Engineer: The target is a cyanobacterial transcription regulator with a helix-turn-helix domain: MTLTFNPEKYKELLTAYLPKIIKTEAENEEALAIVEDLMHRERSPEEDELYQLLITLIEKFEQEYYQINQQNNPQSMLLFLLDDSGKNKVDLQVFLGSESLVDNILNGKQKINIELSQKLGEFFNVEASLFHE

The starting nanobody is: QVQLVESGGGLVQAGGSLRLSCAASGRGFWLIAMGWFRQAPGKERDIVAAIFSLGGSTYYADSVKGRFTISRDNAKNTVYLQMNSLKPEDTAVYYCNARARDKETRSVYNSWGQGTQVTVSS

Computed backbone of the complex, before any changes:
Amino acid sequence: MTLTFNPEKYKELLTAYLPKIIKTEAENEEALAIVEDLMHRERSPEEDELYQLLITLIEKFEQEYYQINQQNNPQSMLLFLLDDSGKNKVDLQVFLGSESLVDNILNGKQKINIELSQKLGEFFNVEASLFHE
Amino acid sequence: QVQLVESGGGLVQAGGSLRLSCAASGRGFWLIAMGWFRQAPGKERDIVAAIFSLGGSTYYADSVKGRFTISRDNAKNTVYLQMNSLKPEDTAVYYCNARARDKETRSVYNSWGQGTQVTVSS
Repeated sequence: MTLTFNPEKYKELLTAYLPKIIKTEAENEEALAIVEDLMHRERSPEEDELYQLLITLIEKFEQEYYQINQQNNPQSMLLFLLDDSGKNKVDLQVFLGSESLVDNILNGKQKINIELSQKLGEFFNVEASLFHE
Repeated sequence: QVQLVESGGGLVQAGGSLRLSCAASGRGFWLIAMGWFRQAPGKERDIVAAIFSLGGSTYYADSVKGRFTISRDNAKNTVYLQMNSLKPEDTAVYYCNARARDKETRSVYNSWGQGTQVTVSS
């Protein structure tokens, strides 16, 4: 008899683990703990689905980490987040209240200070520290 | 703590090839990702390529796509960067990076290699 996917068991797993888009190191560490537990045991079809979902979420976070944090260039971080988030330059111009400010940030003519990093963190729903040098 | 040792850098003519290696050693860690960065004099350190342990996906900077290939030998716990069609613009110190999970604390941390010089003459 072949094991078949049981949607009710999968629903229980989702409820127990609450997987979500990973946005912080702490969230990534939680996801890694779940994956570590699952990788070392024989998995049901439902557990394997959760395992693969978590791997997908973790790798998305890790890829973003390599694109963003290793450059030590907050302007590159800003460009990456605009592209990845689906938000555009006009949305940021409205949020910050200045077209020239956004242009100067993107061109490197305006430093991203602590206040600006906090506003950018708010806009993208990410940690302000992503914009610190 | 993971320790990273790079090798394979050197002097090569434009159009040539080099293969960089980064061996990870130590105890008490789980490698999540490994990558290569480069830094030319007076410039910021830039991502070159990364490979991710769980799903095996790769990432390449646009400037190296089609010329460089990152790969991993799990048995040796080593990552490689095959660099083909090298250009003078590829001249830099190349650094290996790893993201590792400490098995005791369960925290993820970064480790960096010492760097290896790649010089591409025209």

How does it sit?

Analyst: It lies across acidic helices. Numbering each chain sequentially, binder W30, I32 and L54 cover a hydrophobic patch that includes target L32, V35, M39 and I58. Binder A33, F37, A50, F52 and N97 surround target Y66, while binder R99 forms salt bridges with target E25 and E62. Nothing here has been made or assayed, so structures and binding effects alike are predictions.

Engineer: The first trial is S107→R in CDR3, where serine only grazes target E29. Is the variant predicted to bind more strongly?

Analyst: Yes, it appears to, and it becomes the baseline. Arginine rests against E29, probably helped by its longer reach and a charge that suits the acidic surface.

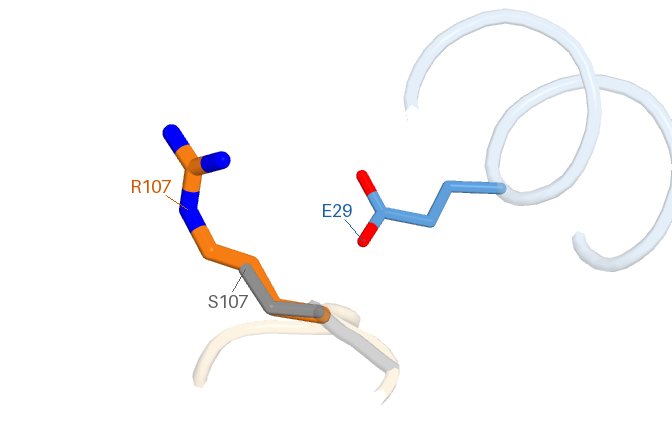
S107→R beside target E29, with the old side chain gray, the new one orange and target residues blue. These views use one predicted model apiece and draw its polar contacts as dashes; the text counts only contacts that most of the models share.

Engineer: G35 in CDR1 just brushes target Y66. Is this a worse binder after G35→F?

Analyst: Yes, far worse in the prediction, so glycine stays. No reliable pose emerges, which may mean there is no room for a ring here.

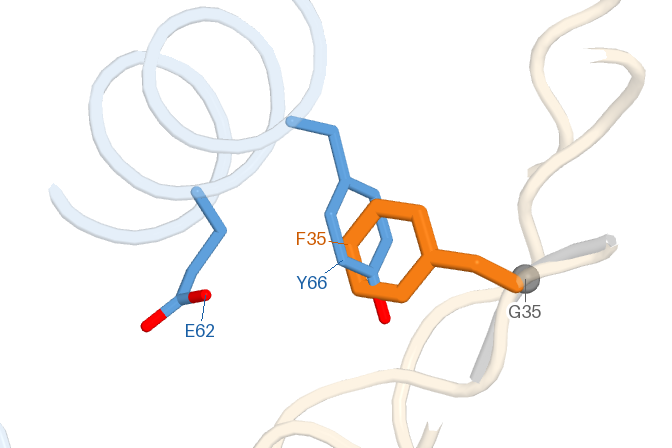
G35→F laid onto the earlier pose, near target E62 and Y66.

Engineer: Take W30→L with R101→L. In CDR1, W30 lies on target L32, E36 and M39. In CDR3, R101 touches target L32, hydrogen-bonds to E29's backbone and pairs with E36. Would these make the binder better?

Analyst: Probably not; predicted binding looks unchanged, and neither is kept. L30 retains only target M39, and L101 only target L32. The pose shifts, and new contacts, including binder S57 with target Q63, may compensate.

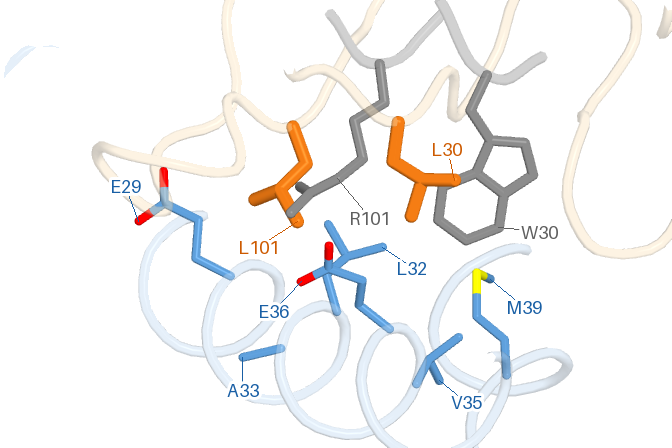
W30→L and R101→L near target L32, E36 and M39.

Engineer: Now R101→L comes with F52→E in CDR2, where phenylalanine lies against target E59, E62, Q63 and Y66. Does the association become less stable?

Analyst: Yes, it is predicted to be much less stable, with no dependable pose, so the baseline stands. R101→L was tolerated in the previous pair, which casts suspicion on putting a glutamate among the target's acids, though F52→E is not isolated.

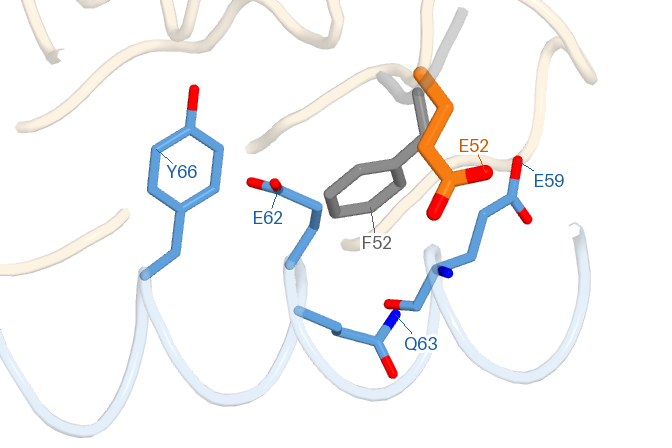
F52→E laid onto the earlier pose, near target E59, E62, Q63 and Y66.

Engineer: In the baseline, Y59 of CDR2 leans on target Q63. Would Y59→H likely compromise the hold?

Analyst: Unlikely; the modelled hold stays about the same, and tyrosine remains. Histidine skims target Q67, and binder R107 leaves target E29. Position 59 seems to contribute little in this pose.

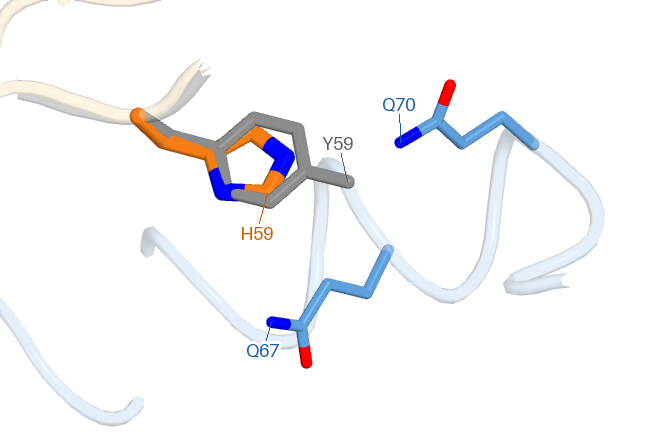
Y59→H near target Q67 and Q70.

Engineer: R101→Y replaces the arginine that contacts target E29, L32 and E36. Is this variant predicted to bind more strongly?

Analyst: Yes, it appears stronger and becomes the baseline. Tyrosine lies on target L32 and A33, a nonpolar spot that plausibly suits a broad ring. Binder K103 now meets target E36, and the backbone of binder G35 hydrogen-bonds to target Y66.

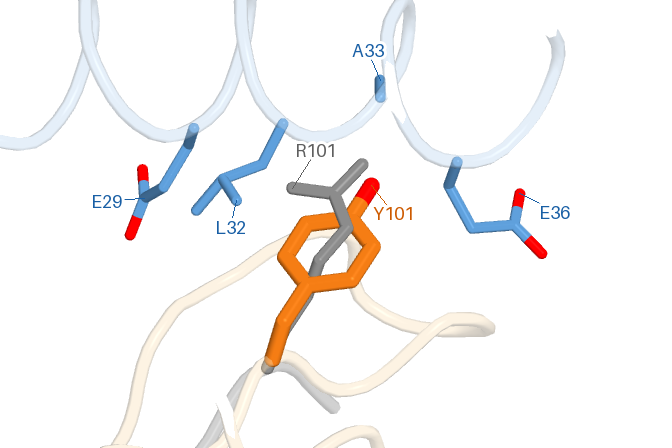
R101→Y near target E29, L32, A33 and E36.

Engineer: Consider G35→H with N97→M. Besides G35's backbone bond, N97 in CDR3 hydrogen-bonds to target Y66 and packs against it. Is the binder worse afterward?

Analyst: Yes, it is expected to bind worse, so both are dropped. Histidine touches Y66, but methionine finds no lasting contact, and binder A33 and F37 lose interactions with Y66. Crowding, the missing asparagine bond or both could be responsible.

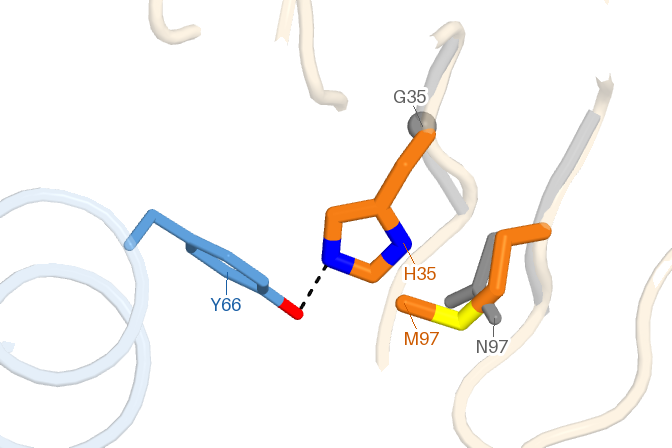
G35→H and N97→M around target Y66.

Engineer: Would G35→E alone, replacing the glycine whose backbone bonds to target Y66, make the binder better?

Analyst: Probably not; the prediction is far worse, and the baseline holds. Glutamate touches and hydrogen-bonds to Y66, but binder A33 and F37 lose their grip on that ring. A long side chain here seems to disrupt its neighbors.

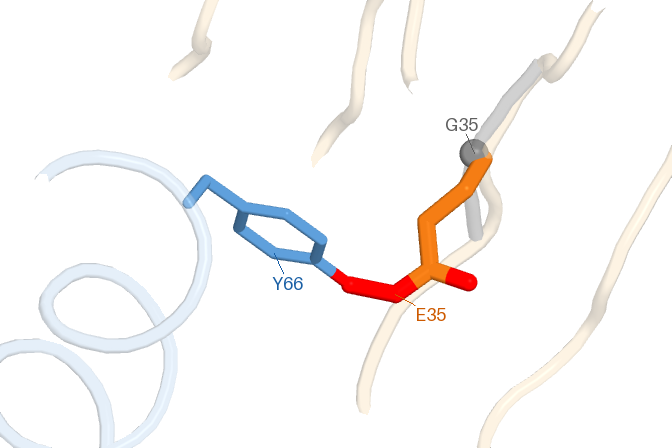
G35→E beside target Y66.

Engineer: In CDR3, R107 and V108 both press on target E29, and V108 adds a backbone hydrogen bond. Do R107→A and V108→T destabilize the association?

Analyst: Yes, computed stability falls, and neither carries forward. Threonine adds hydrogen bonds to target E25 and E29, but alanine hardly reaches E29, and binder Y101 slips off target A33. Losing arginine is a plausible cause given the first trial, though the effects are not separated.

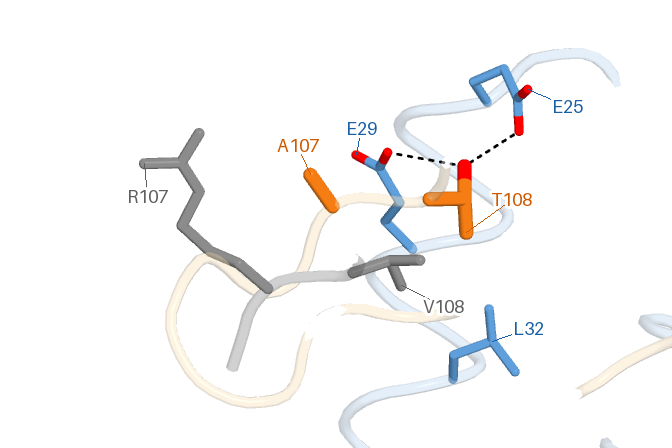
R107→A and V108→T near target E25, E29 and L32.

Engineer: W30 now covers target L32, V35, E36 and M39, and K103 in CDR3 forms a salt bridge with E36. Would W30→L with K103→R compromise the hold?

Analyst: Unlikely; the predicted hold is about the same, and the baseline is unchanged. Arginine preserves the salt bridge, while leucine keeps only target M39. Some contacts with target Y66 also go, and why these losses cost so little is unclear.

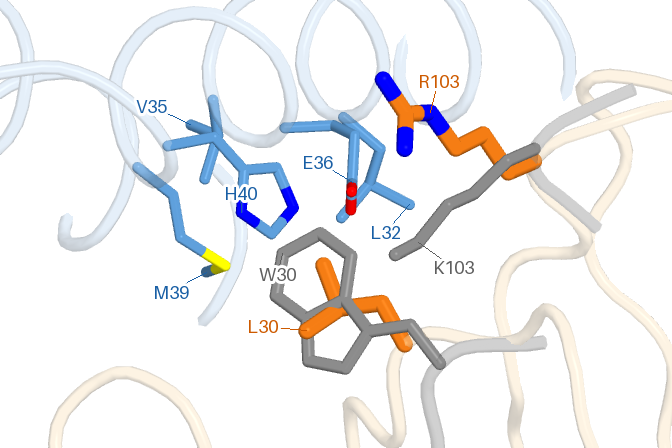
W30→L and K103→R near target L32, V35, E36, M39 and H40.

Engineer: Y101 sits on target L32 and A33. Is the Y101→K variant predicted to bind more strongly?

Analyst: No, it appears much weaker, so tyrosine stays. Lysine forms a salt bridge with target E36 but abandons the nonpolar spot, and binder K103 stops packing on E36. Charge alone apparently cannot replace packing here.

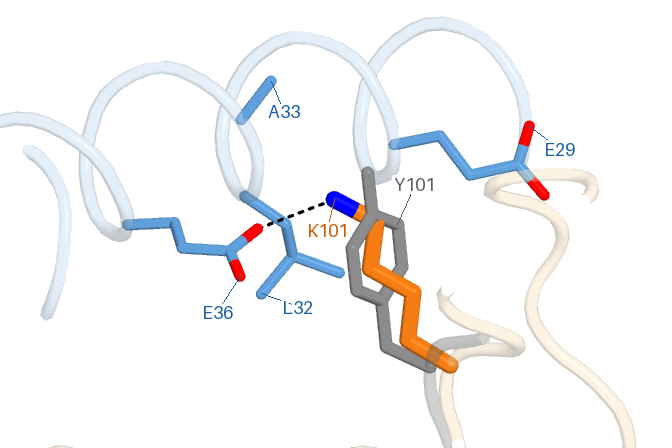
Y101→K near target E29, L32, A33 and E36.

Engineer: Binder A33 in CDR1 touches target Y66 and bonds to it through the backbone. The backbone of G56 in CDR2 bonds to target E59. Is the binder worse after A33→G and G56→T?

Analyst: Yes, predicted binding is worse, and both are set aside. G33 keeps its bond but loses the packing, and T56 makes no stable contact. Either the lost methyl group or a turn that needs glycine might explain it.

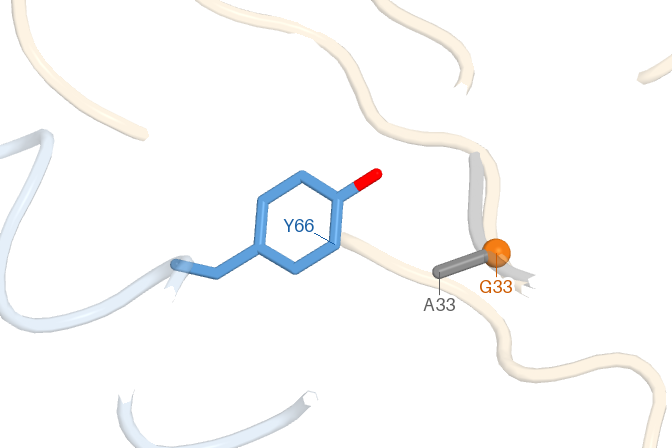
A33→G beside target Y66.

Engineer: F52 contacts target E59, E62, Q63 and Y66. R99 in CDR3 pairs with target E25 and E62 and lies along Y65 and Y66. Would F52→Y with R99→H make the binder better?

Analyst: Probably not; it looks far worse in the model, so the baseline remains. Both new residues lose target Y66, and histidine offers a hydrogen bond to E62 in place of the salt bridges. Being shorter and mostly neutral, it likely suits this acidic site poorly, though tyrosine may share the blame.

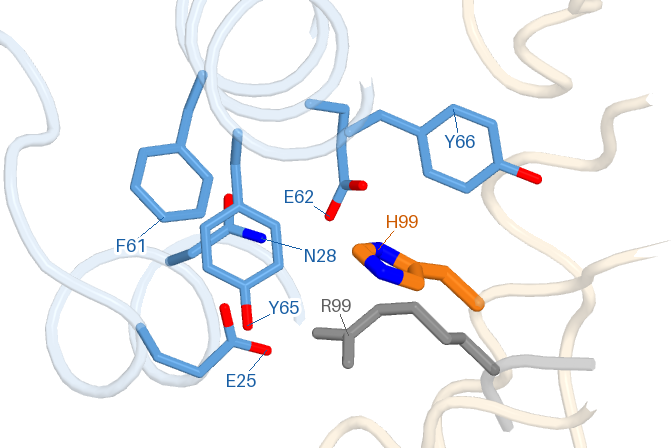
R99→H near target E25, E62, Y65 and Y66.

Engineer: Binder I32 in CDR1 touches target L32 and E62, and Y101 covers target L32 and A33. Do I32→P and Y101→L make the association less stable?

Analyst: Yes, much less stable by prediction, and neither is retained. Proline loses E62, and leucine only brushes target L32 and E36. Binder R106 gains a salt bridge with E36, but that apparently cannot offset thinner packing or a possibly strained CDR1.

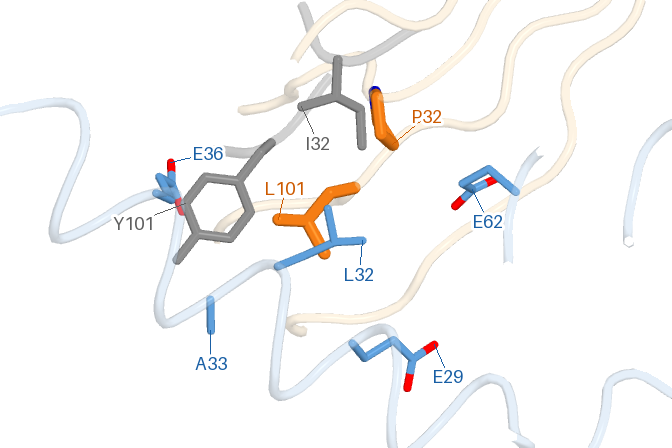
I32→P and Y101→L near target L32, A33, E36 and E62.

Engineer: A50 in CDR2 sits against target Y66. Would A50→F compromise the hold?

Analyst: Yes, the modelled hold weakens, so alanine stays. Phenylalanine reaches target Q63 and Y66, but binder F52 loses Y66 and binder L54 loses target I58. The added bulk probably displaces useful neighbors.

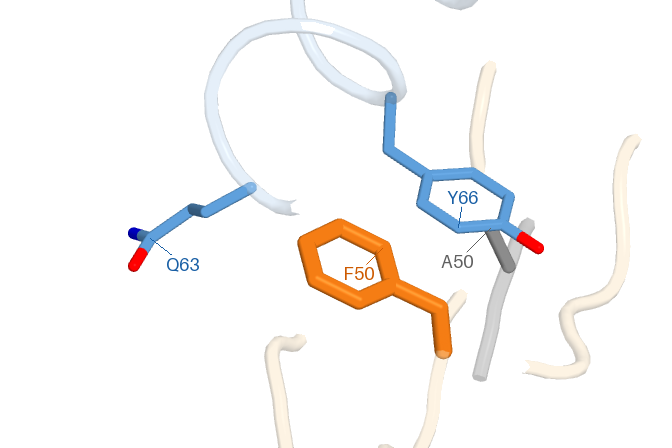
A50→F near target Q63 and Y66.

Engineer: In CDR1, W30 spans target L32, V35, E36 and M39, and G35's backbone bonds to target Y66. Is the variant with W30→F and G35→P predicted to bind more strongly?

Analyst: Yes, it appears stronger and becomes the baseline. Phenylalanine keeps those contacts except V35, and proline packs on Y66. Binder I47, F52 and Y59 gain target I68, although binder A50 leaves Y66 and some backbone bonds disappear. Compact proline may fit where longer side chains do not, but neither substitution can be credited alone.

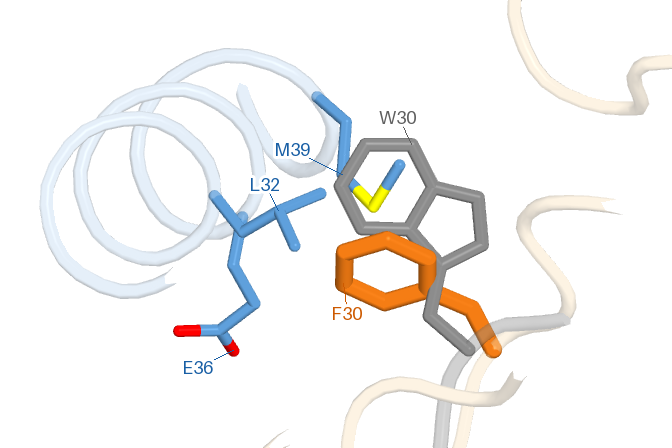
W30→F near target L32, E36 and M39.

Engineer: Which design comes out best overall?

Analyst: The one carrying W30→F, G35→P, R101→Y and S107→R. It has a confidently modelled interface and is predicted to bind far better than the start: QVQLVESGGGLVQAGGSLRLSCAASGRGFFLIAMPWFRQAPGKERDIVAAIFSLGGSTYYADSVKGRFTISRDNAKNTVYLQMNSLKPEDTAVYYCNARAYDKETRRVYNSWGQGTQVTVSS

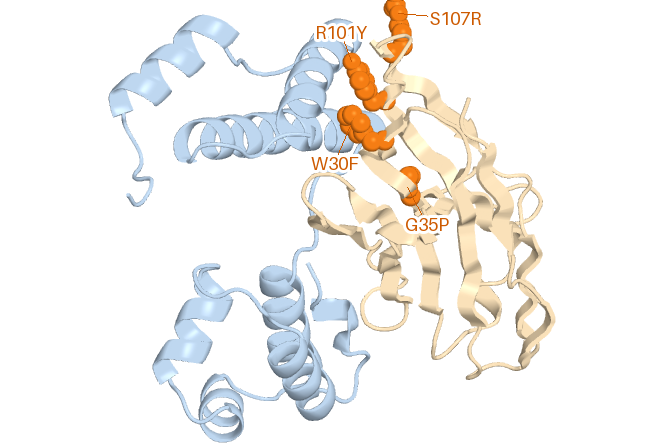
The whole final complex, with the target pale blue, the binder pale orange and side chains that differ from the start as orange spheres.

Engineer: What does this target want from a binder?

Analyst: The predictions favor a snug enclosure for target Y66, with compact proline or glycine at binder position 35, alanine at 50 and N97 supplying a hydrogen bond. They favor tyrosine at 101 over target L32 and A33, with hydrophobic residues at 30, 32 and 54 covering the adjoining patch and F52 lying across target E59, E62 and Q63. Arginine at 107 suits target E29, and R99 paired with target E25 and E62 appears worth preserving, though it changes only in a pair. Positions 30, 59 and 103 seem more forgiving.

They disfavor long or bulky side chains at 35, a ring at 50, lysine at 101 and probably an acid at 52. Here, a new hydrogen bond or salt bridge seldom seems to repay the packing it displaces.